# Substitutions in a minibinder against an OsmC family protein

The target was an OsmC family protein from Pseudomonadota.

Target sequence: MDIKVSWAGEALFIGESTTGHKVLMDGPSEGGGHDLGPRPMEMLLLGTGSCSCYDVLSILKKSRQDVVACEVEVSSKRAITEPKVFTNIHIHFKVTGIDLKERQVE

Starting binder sequence: GPPPDAEIEVLEQRRRDDGSIFQQLRIRAENQAEILFAIARRFGGRNADVDLVFTEDGRIAIATVIIEPQ

Folding the sequences together gives this model.
Amino acid sequence: MDIKVSWAGEALFIGESTTGHKVLMDGPSEGGGHDLGPRPMEMLLLGTGSCSCYDVLSILKKSRQDVVACEVEVSSKRAITEPKVFTNIHIHFKVTGIDLKERQVE
Amino acid sequence: GPPPDAEIEVLEQRRRDDGSIFQQLRIRAENQAEILFAIARRFGGRNADVDLVFTEDGRIAIATVIIEPQ
């Protein structure tokens, strides 16, 4: 997996995926951003959510279970001081399907 | 794919009166991103709520998890 992230002036960043797709990221307005794309920190949360759904959909389709929806909702709090790391994260995982078999808790 | 290196310790697990499963976990990894991906790998595909509280260095989190019955 080879990706590239380049600073494009002000608070703007351009990411390029392994397959050549580009993603524009922008910082908050108080940090020089212009709301031209998701915040860099949001990309981490979006990646977490999409990765979890993708892996699960692969497993469920291999076991021939019907999936109607897979969603992940994330909310977070960050430290007030630099570095503004996450202090709390809440994640809601939701899968909806027809006749899904319950996964055993490990 | 997500990094494989998080350690997950189950501190407590029990079934609640409504049939949901309660878990409390300690997750240890090099950074918060690895902790997040470990949680996503473990609980993706379930109906679950995960509440994470991080230590100051972001290398340890305590997760409180409710897994809903299906």

All structures and changes in binding described here were computed, not measured.

## 1. Ile39→Val, Gly44→Arg, Val50→Leu

In the starting binder, the first reference, helix residue Ile39 and strand residue Val50 rested against target Phe93, while loop residue Gly44 hydrogen-bonded through its backbone to target Arg103. Predicted binding was far weaker for the mutant. No reliable complex emerged; resizing the side chains around target Phe93 may have spoiled the fit, although the arginine could also be responsible.

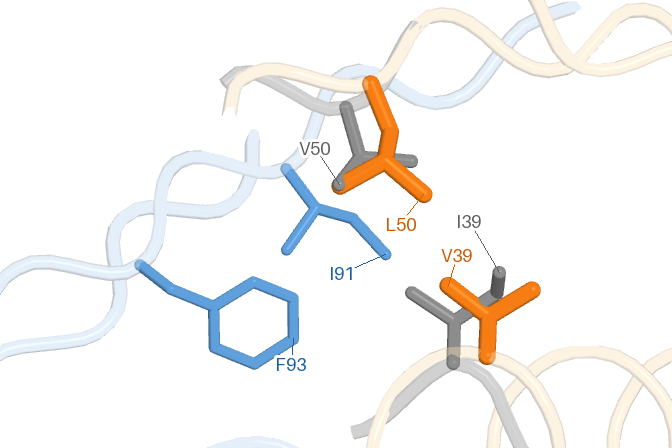
Val50→Leu and Ile39→Val near target Ile91 and Phe93, with old side chains gray, new ones orange and target residues blue. Only one of the repeated predictions is pictured each time, with dashes for its possible hydrogen bonds; the description keeps to bonds found in a majority of the models.

## 2. Pro2→Asn, Arg42→His, Leu52→Tyr

On the binder's third strand, Leu52 met target Ile89 through both backbone hydrogen bonding and side-chain packing. Helix residue Arg42 bonded to the backbone of target Glu106, and Pro2 had no lasting contact. This mutant scored far below the reference and could not be placed confidently. Tyrosine was possibly too large or polar for position 52.

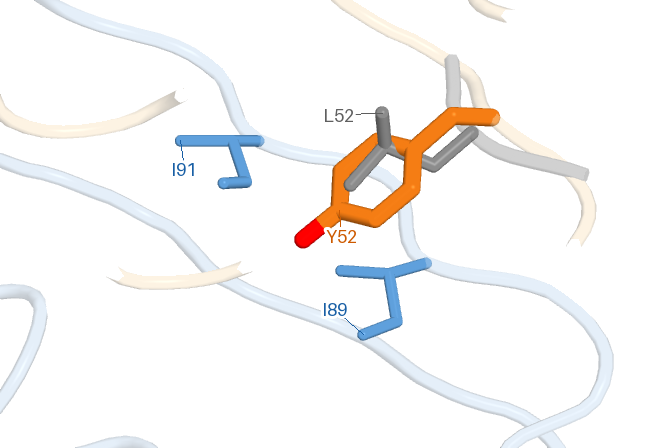
Leu52→Tyr beside target Ile89 and Ile91.

## 3. Gln32→Ile, Val53→Ser

Gln32, in the binder's helix, lay against target Phe86 and hydrogen-bonded to its backbone; Val53 grazed target Thr87 and Asn88. The mutant was predicted to bind worse. Its placement was uncertain, but isoleucine cannot supply glutamine's side-chain hydrogen bond, which may have mattered.

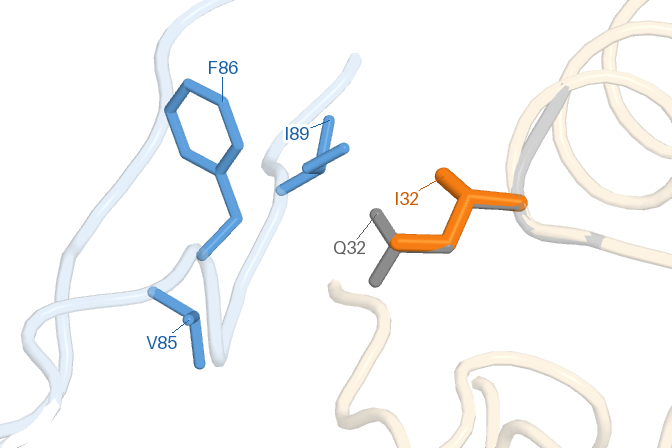
Gln32→Ile near target Val85, Phe86 and Ile89.

## 4. Gln32→Leu, Arg46→Met, Ala48→Tyr

Besides Gln32, this mutant changed loop residue Arg46, which bonded to the backbone of target Gln104, touched target Val105 and sat near the like charge of target Arg103. Ala48 paired its backbone with target Phe93. Predicted binding was weaker, with no dependable binding mode. Lost hydrogen bonds or crowding by tyrosine could have contributed.

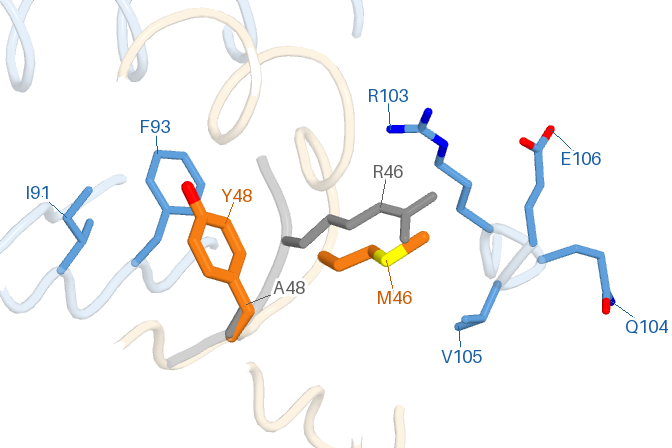
Arg46→Met and Ala48→Tyr near target Phe93, Arg103, Gln104 and Val105.

## 5. Ala6→Gly, Gln13→Arg, Gln23→Glu

Binder Ala6 had no steady partner, while strand residues Gln13 and Gln23 only brushed the target around Glu106. The mutant scored about level with the reference and was not kept. None of the new residues engaged the target steadily, suggesting that these peripheral charges mattered little.

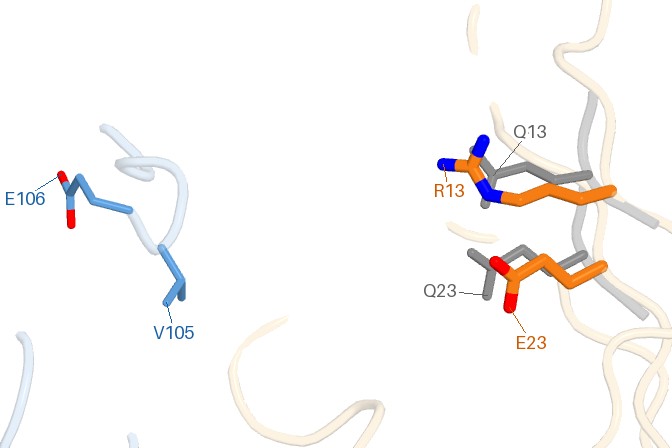
Gln23→Glu and Gln13→Arg near target Val105 and Glu106.

## 6. Phe43→Lys

The ring of Phe43, in the binder's helix, packed against target Phe93. With lysine there, predicted binding weakened and the complex became uncertain. This lone substitution suggested that a flexible, charged side chain was a poor replacement for aromatic packing.

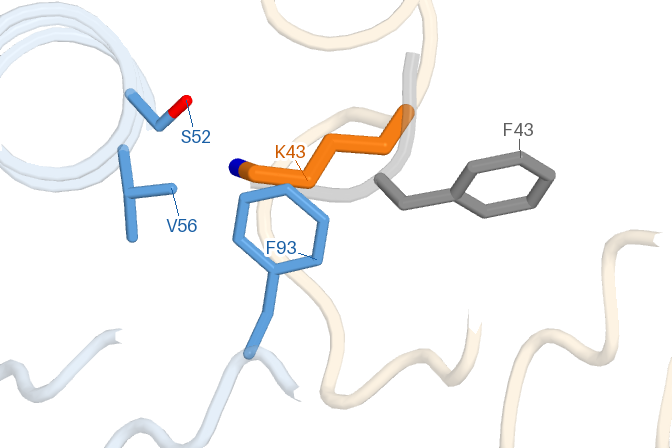
Phe43→Lys near target Ser52, Val56 and Phe93.

## 7. Ile27→Val

Ile27, on the binder's second strand, made no persistent target contact. Shortening it left predicted binding essentially unchanged, and the reference stayed. Valine also remained out of the interface, which probably explains the indifference.

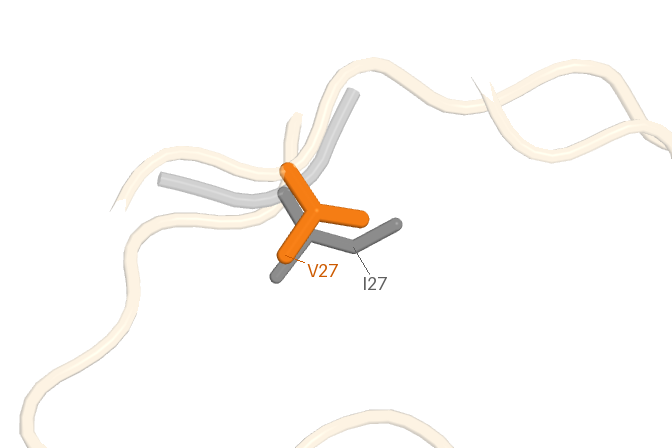
Ile27→Val, with no target residue near enough to draw.

## 8. Gln23→Glu, Phe43→Tyr

Binder Gln23 skimmed target Val105 and Glu106, and Phe43 leaned on target Phe93. The mutant scored much like the reference and was not adopted. Glu23 found no steady partner, but Tyr43 preserved the packing. Given the lysine result, the ring appeared to be the useful feature.

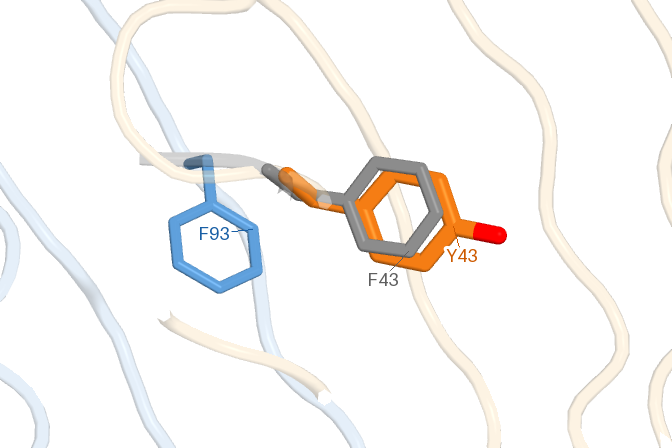
Phe43→Tyr beside target Phe93.

## 9. Gln23→Arg, Leu36→Glu, Gln70→Phe

Helix residue Leu36 nestled against target Leu44 and Ile89, terminal Gln70 touched target Glu102, and Gln23 was peripheral. This combination was predicted to bind worse. It gave no trustworthy complex, though the cost of burying glutamate's charge among hydrophobic residues is a plausible cause.

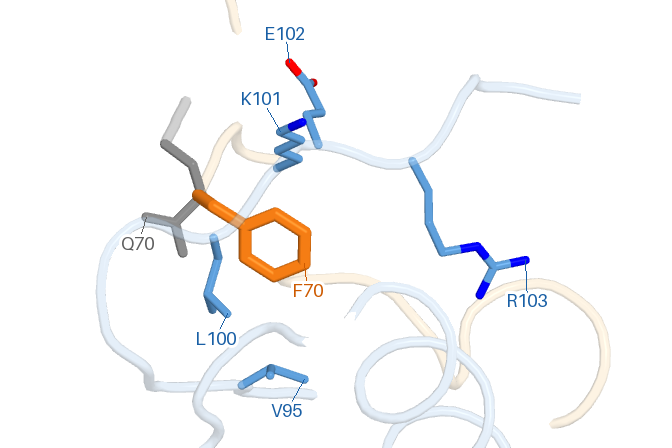
Gln70→Phe near target Leu100, Lys101 and Glu102.

## 10. Ala48→Gly

Ala48, on the binder's third strand, shared a backbone hydrogen bond with target Phe93. Predicted binding was stronger with glycine, and this mutant became the reference. Gly48 retained that pairing and added a backbone bond to target His92, while binder Phe37 gained packing against target Gly47. Removing the methyl group may have let strand and helix settle more closely.

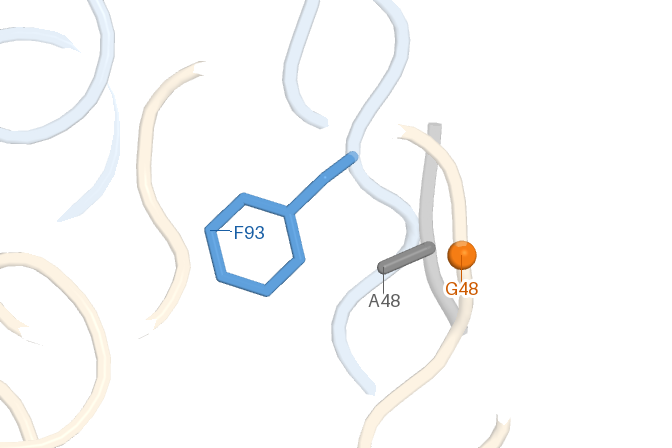
Ala48→Gly beside target Phe93.

## 11. Leu36→Met, Leu52→Ser

Both binder leucines touched target Ile89, and Leu36 also reached target Leu44. The mutant scored far below the new reference. Met36 added contacts with target Leu45 and Thr48, but Ser52 kept only the backbone pairing, and binder Phe54 lost its packing with target Phe86. Methionine's wider reach apparently could not offset the loss of hydrophobic contact along the strand.

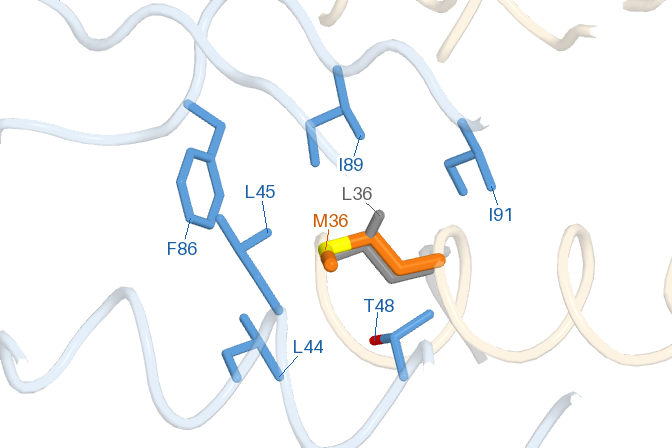
Leu36→Met among target Leu44, Leu45, Thr48 and Ile89.

## 12. Phe43→Tyr, Gly48→Ala, Leu52→Ile

Binder Phe43 contacted target Phe93, Gly48 bonded to target His92 and Phe93, and Leu52 lay on target Ile89. Predicted binding fell. Tyr43 kept its packing, Ile52 additionally reached target Ile91, and other contacts formed with target Phe93 and Arg103. However, the contacts gained with glycine disappeared, making the return to alanine a likely contributor.

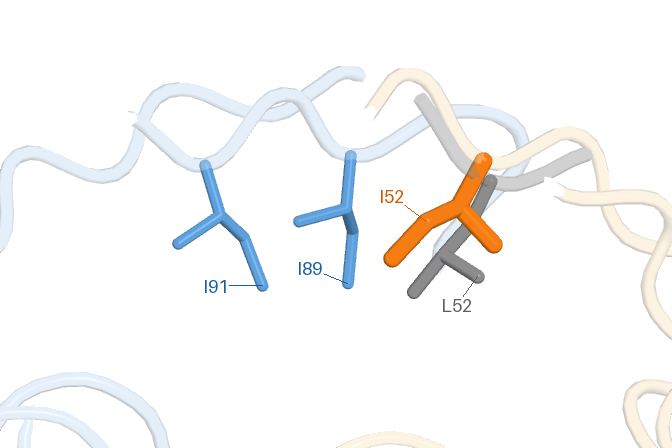
Leu52→Ile beside target Ile89 and Ile91.

## 13. Gly44→Arg, Leu52→Phe, Gln70→Asn

In this reference, Gly44 only grazed target Ser52, Val56 and Phe93. Binder Gln70 brushed target Lys101, and Leu52 still met target Ile89. The mutant was predicted to bind worse. Arg44 reached target Ile59 and Phe52 reached target Ile91, yet binder Ile39 and Val50 lost their packing with target Phe93, as did binder Phe37 with target Leu44. The bulkier residues may have pushed the surfaces out of alignment.

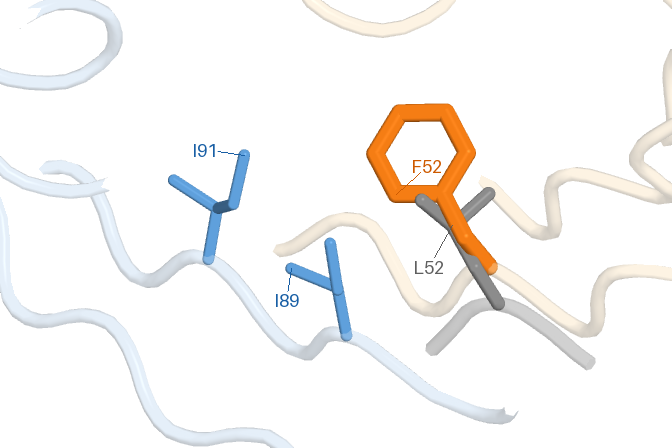
Leu52→Phe beside target Ile89 and Ile91.

## 14. Leu52→Asn

Here binder Leu52, the partner of target Ile89, was exchanged alone for a polar residue of similar size. Predicted binding was far weaker. Asn52 maintained the strand pairing and even added a hydrogen bond to the backbone of target Ile89, but the packing vanished. Hydrophobic contact seemed worth much more here than an extra polar bond.

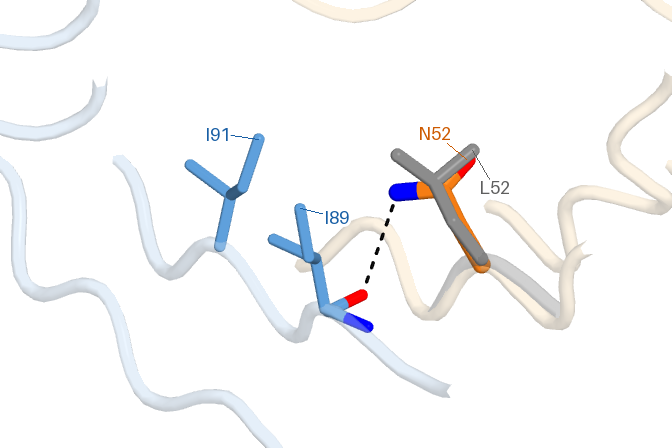
Leu52→Asn beside target Ile89 and Ile91.

## 15. Ile39→Phe, Asp49→Gln

Binder Ile39 touched target Phe93, while strand residue Asp49 lay against target His90 and His92 and hydrogen-bonded to both. The pair scored far below the reference, without a reliable bound structure. Phenylalanine may have crowded the interface, or glutamine may have suited the histidines less than a short carboxylate.

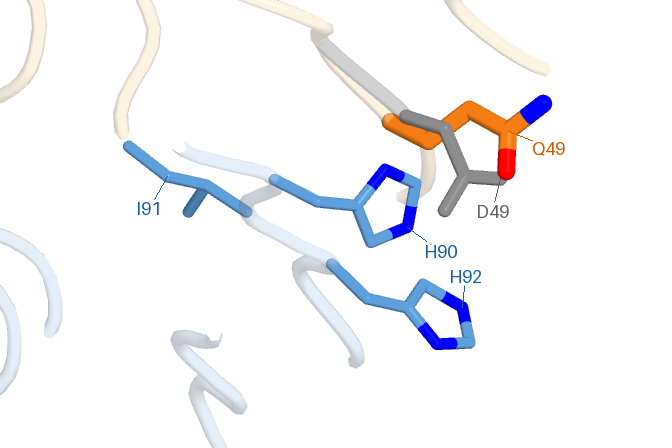
Asp49→Gln near target His90, Ile91 and His92.

## 16. Val53→Thr, Gln70→Asn

Binder Val53 lightly touched target Thr87 and Asn88, as Gln70 did target Lys101. Predicted binding hardly moved, so the reference stood. Thr53 hydrogen-bonded to target Asn88 and Gln23 to the backbone of target Glu106, while binder Arg46 approached the like-charged target Arg103. These effects may have cancelled, or each may have been small.

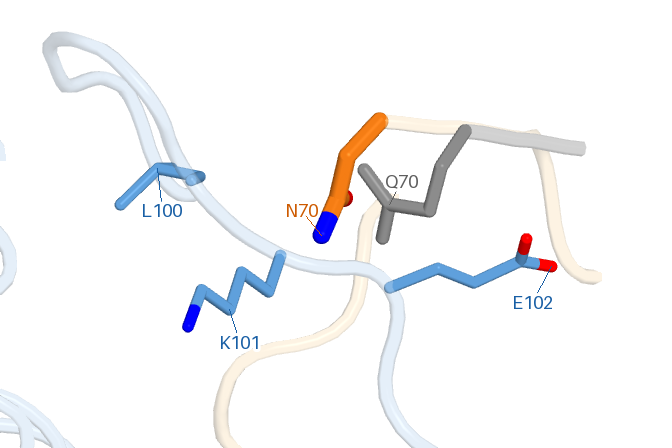
Gln70→Asn near target Leu100, Lys101 and Glu102.

## 17. Arg46→Lys, Gly48→Ala

Binder Arg46 made only glancing contact with target Phe93, Lys94 and Val95, whereas Gly48 bonded to target His92 and Phe93. The mutant scored below the reference. Lys46 behaved much like arginine, but the bond to target His92 and the packing of binder Phe37 against target Gly47 were lost, again implicating alanine.

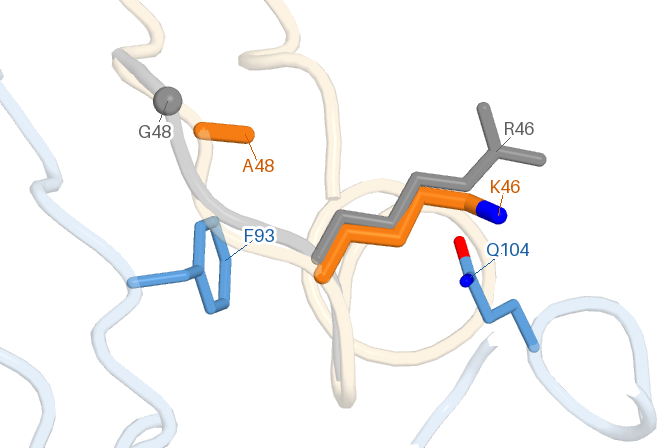
Arg46→Lys and Gly48→Ala near target Phe93 and Gln104.

## 18. Gly44→Ala, Arg46→Val

Both binder loop residues sat loosely against the target around Phe93. The mutant was predicted to bind better and became the reference. Ala44 made a backbone hydrogen bond to target Arg103, binder Ala40 made one to target Ser52, and Val46 remained in light contact. A stiffer loop or less positive charge near target Arg103 could have helped; neither substitution was tested alone.

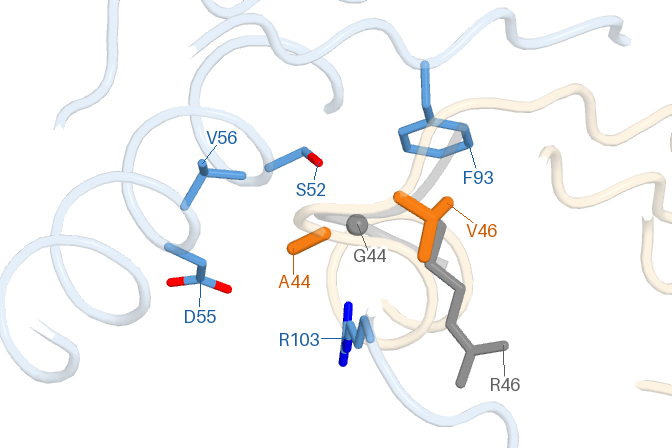
Arg46→Val and Gly44→Ala near target Ser52, Phe93 and Arg103.

## 19. Ile35→Val, Arg41→His, Glu68→Asp

Helix residue Arg41 scarcely reached target Asp55, and binder Ile35 and Glu68 had no stable target contacts. Predicted binding was stronger, and all three substitutions were kept. His41 hydrogen-bonded to target Asp55 and Arg103, and binder Leu36 gained packing with target Thr48. Because Val35 and Asp68 stayed out of contact, histidine was the likeliest contributor, though its effect was not isolated.

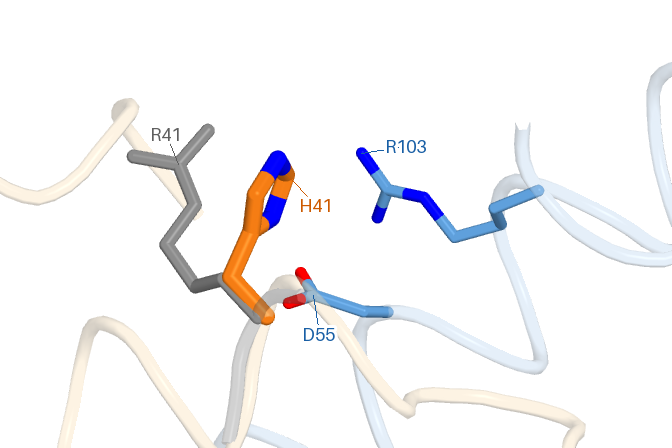
Arg41→His beside target Asp55 and Arg103.

## What the predictions favored

Mutant 19 was the best design and was predicted to bind far better than the start, with a confidently modelled interface. It carried Ile35→Val, Arg41→His, Gly44→Ala, Arg46→Val, Ala48→Gly and Glu68→Asp.

Final binder sequence: GPPPDAEIEVLEQRRRDDGSIFQQLRIRAENQAEVLFAIAHRFAGVNGDVDLVFTEDGRIAIATVIIDPQ

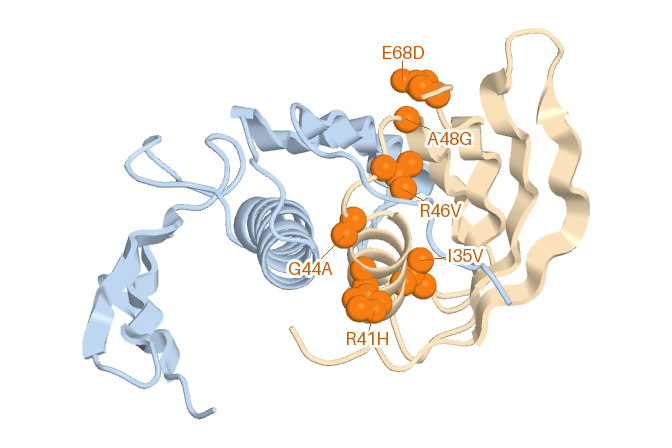
The final complex, with the target pale blue, the binder pale orange and side chains that differ from the start as orange spheres.

The predictions favored a binder strand whose Gly48, Val50, Leu52 and Phe54 paired with the backbone of target Phe93, Ile91, Ile89 and Thr87, respectively. Glycine was preferred at 48 and leucine at 52, with Asp49 engaging the target's histidines.

Alongside, the binder's helix supplied Gln32 for target Phe86, hydrophobic Leu36 and Phe37 around target Leu44 and Thr48, and Ile39 plus an aromatic residue 43 against target Phe93. Near target Asp55 and Arg103, the favored combination was a hydrogen-bonding His41 with small, uncharged residues at 44 and 46.

The predictions argued most directly against polar replacements for binder Leu52, lysine at 43 and alanine at 48. Charge at 36, aliphatic residues at 32 and arginine at 44 were also disfavored, though only in combinations. Extra contacts generally did not help when established packing was lost.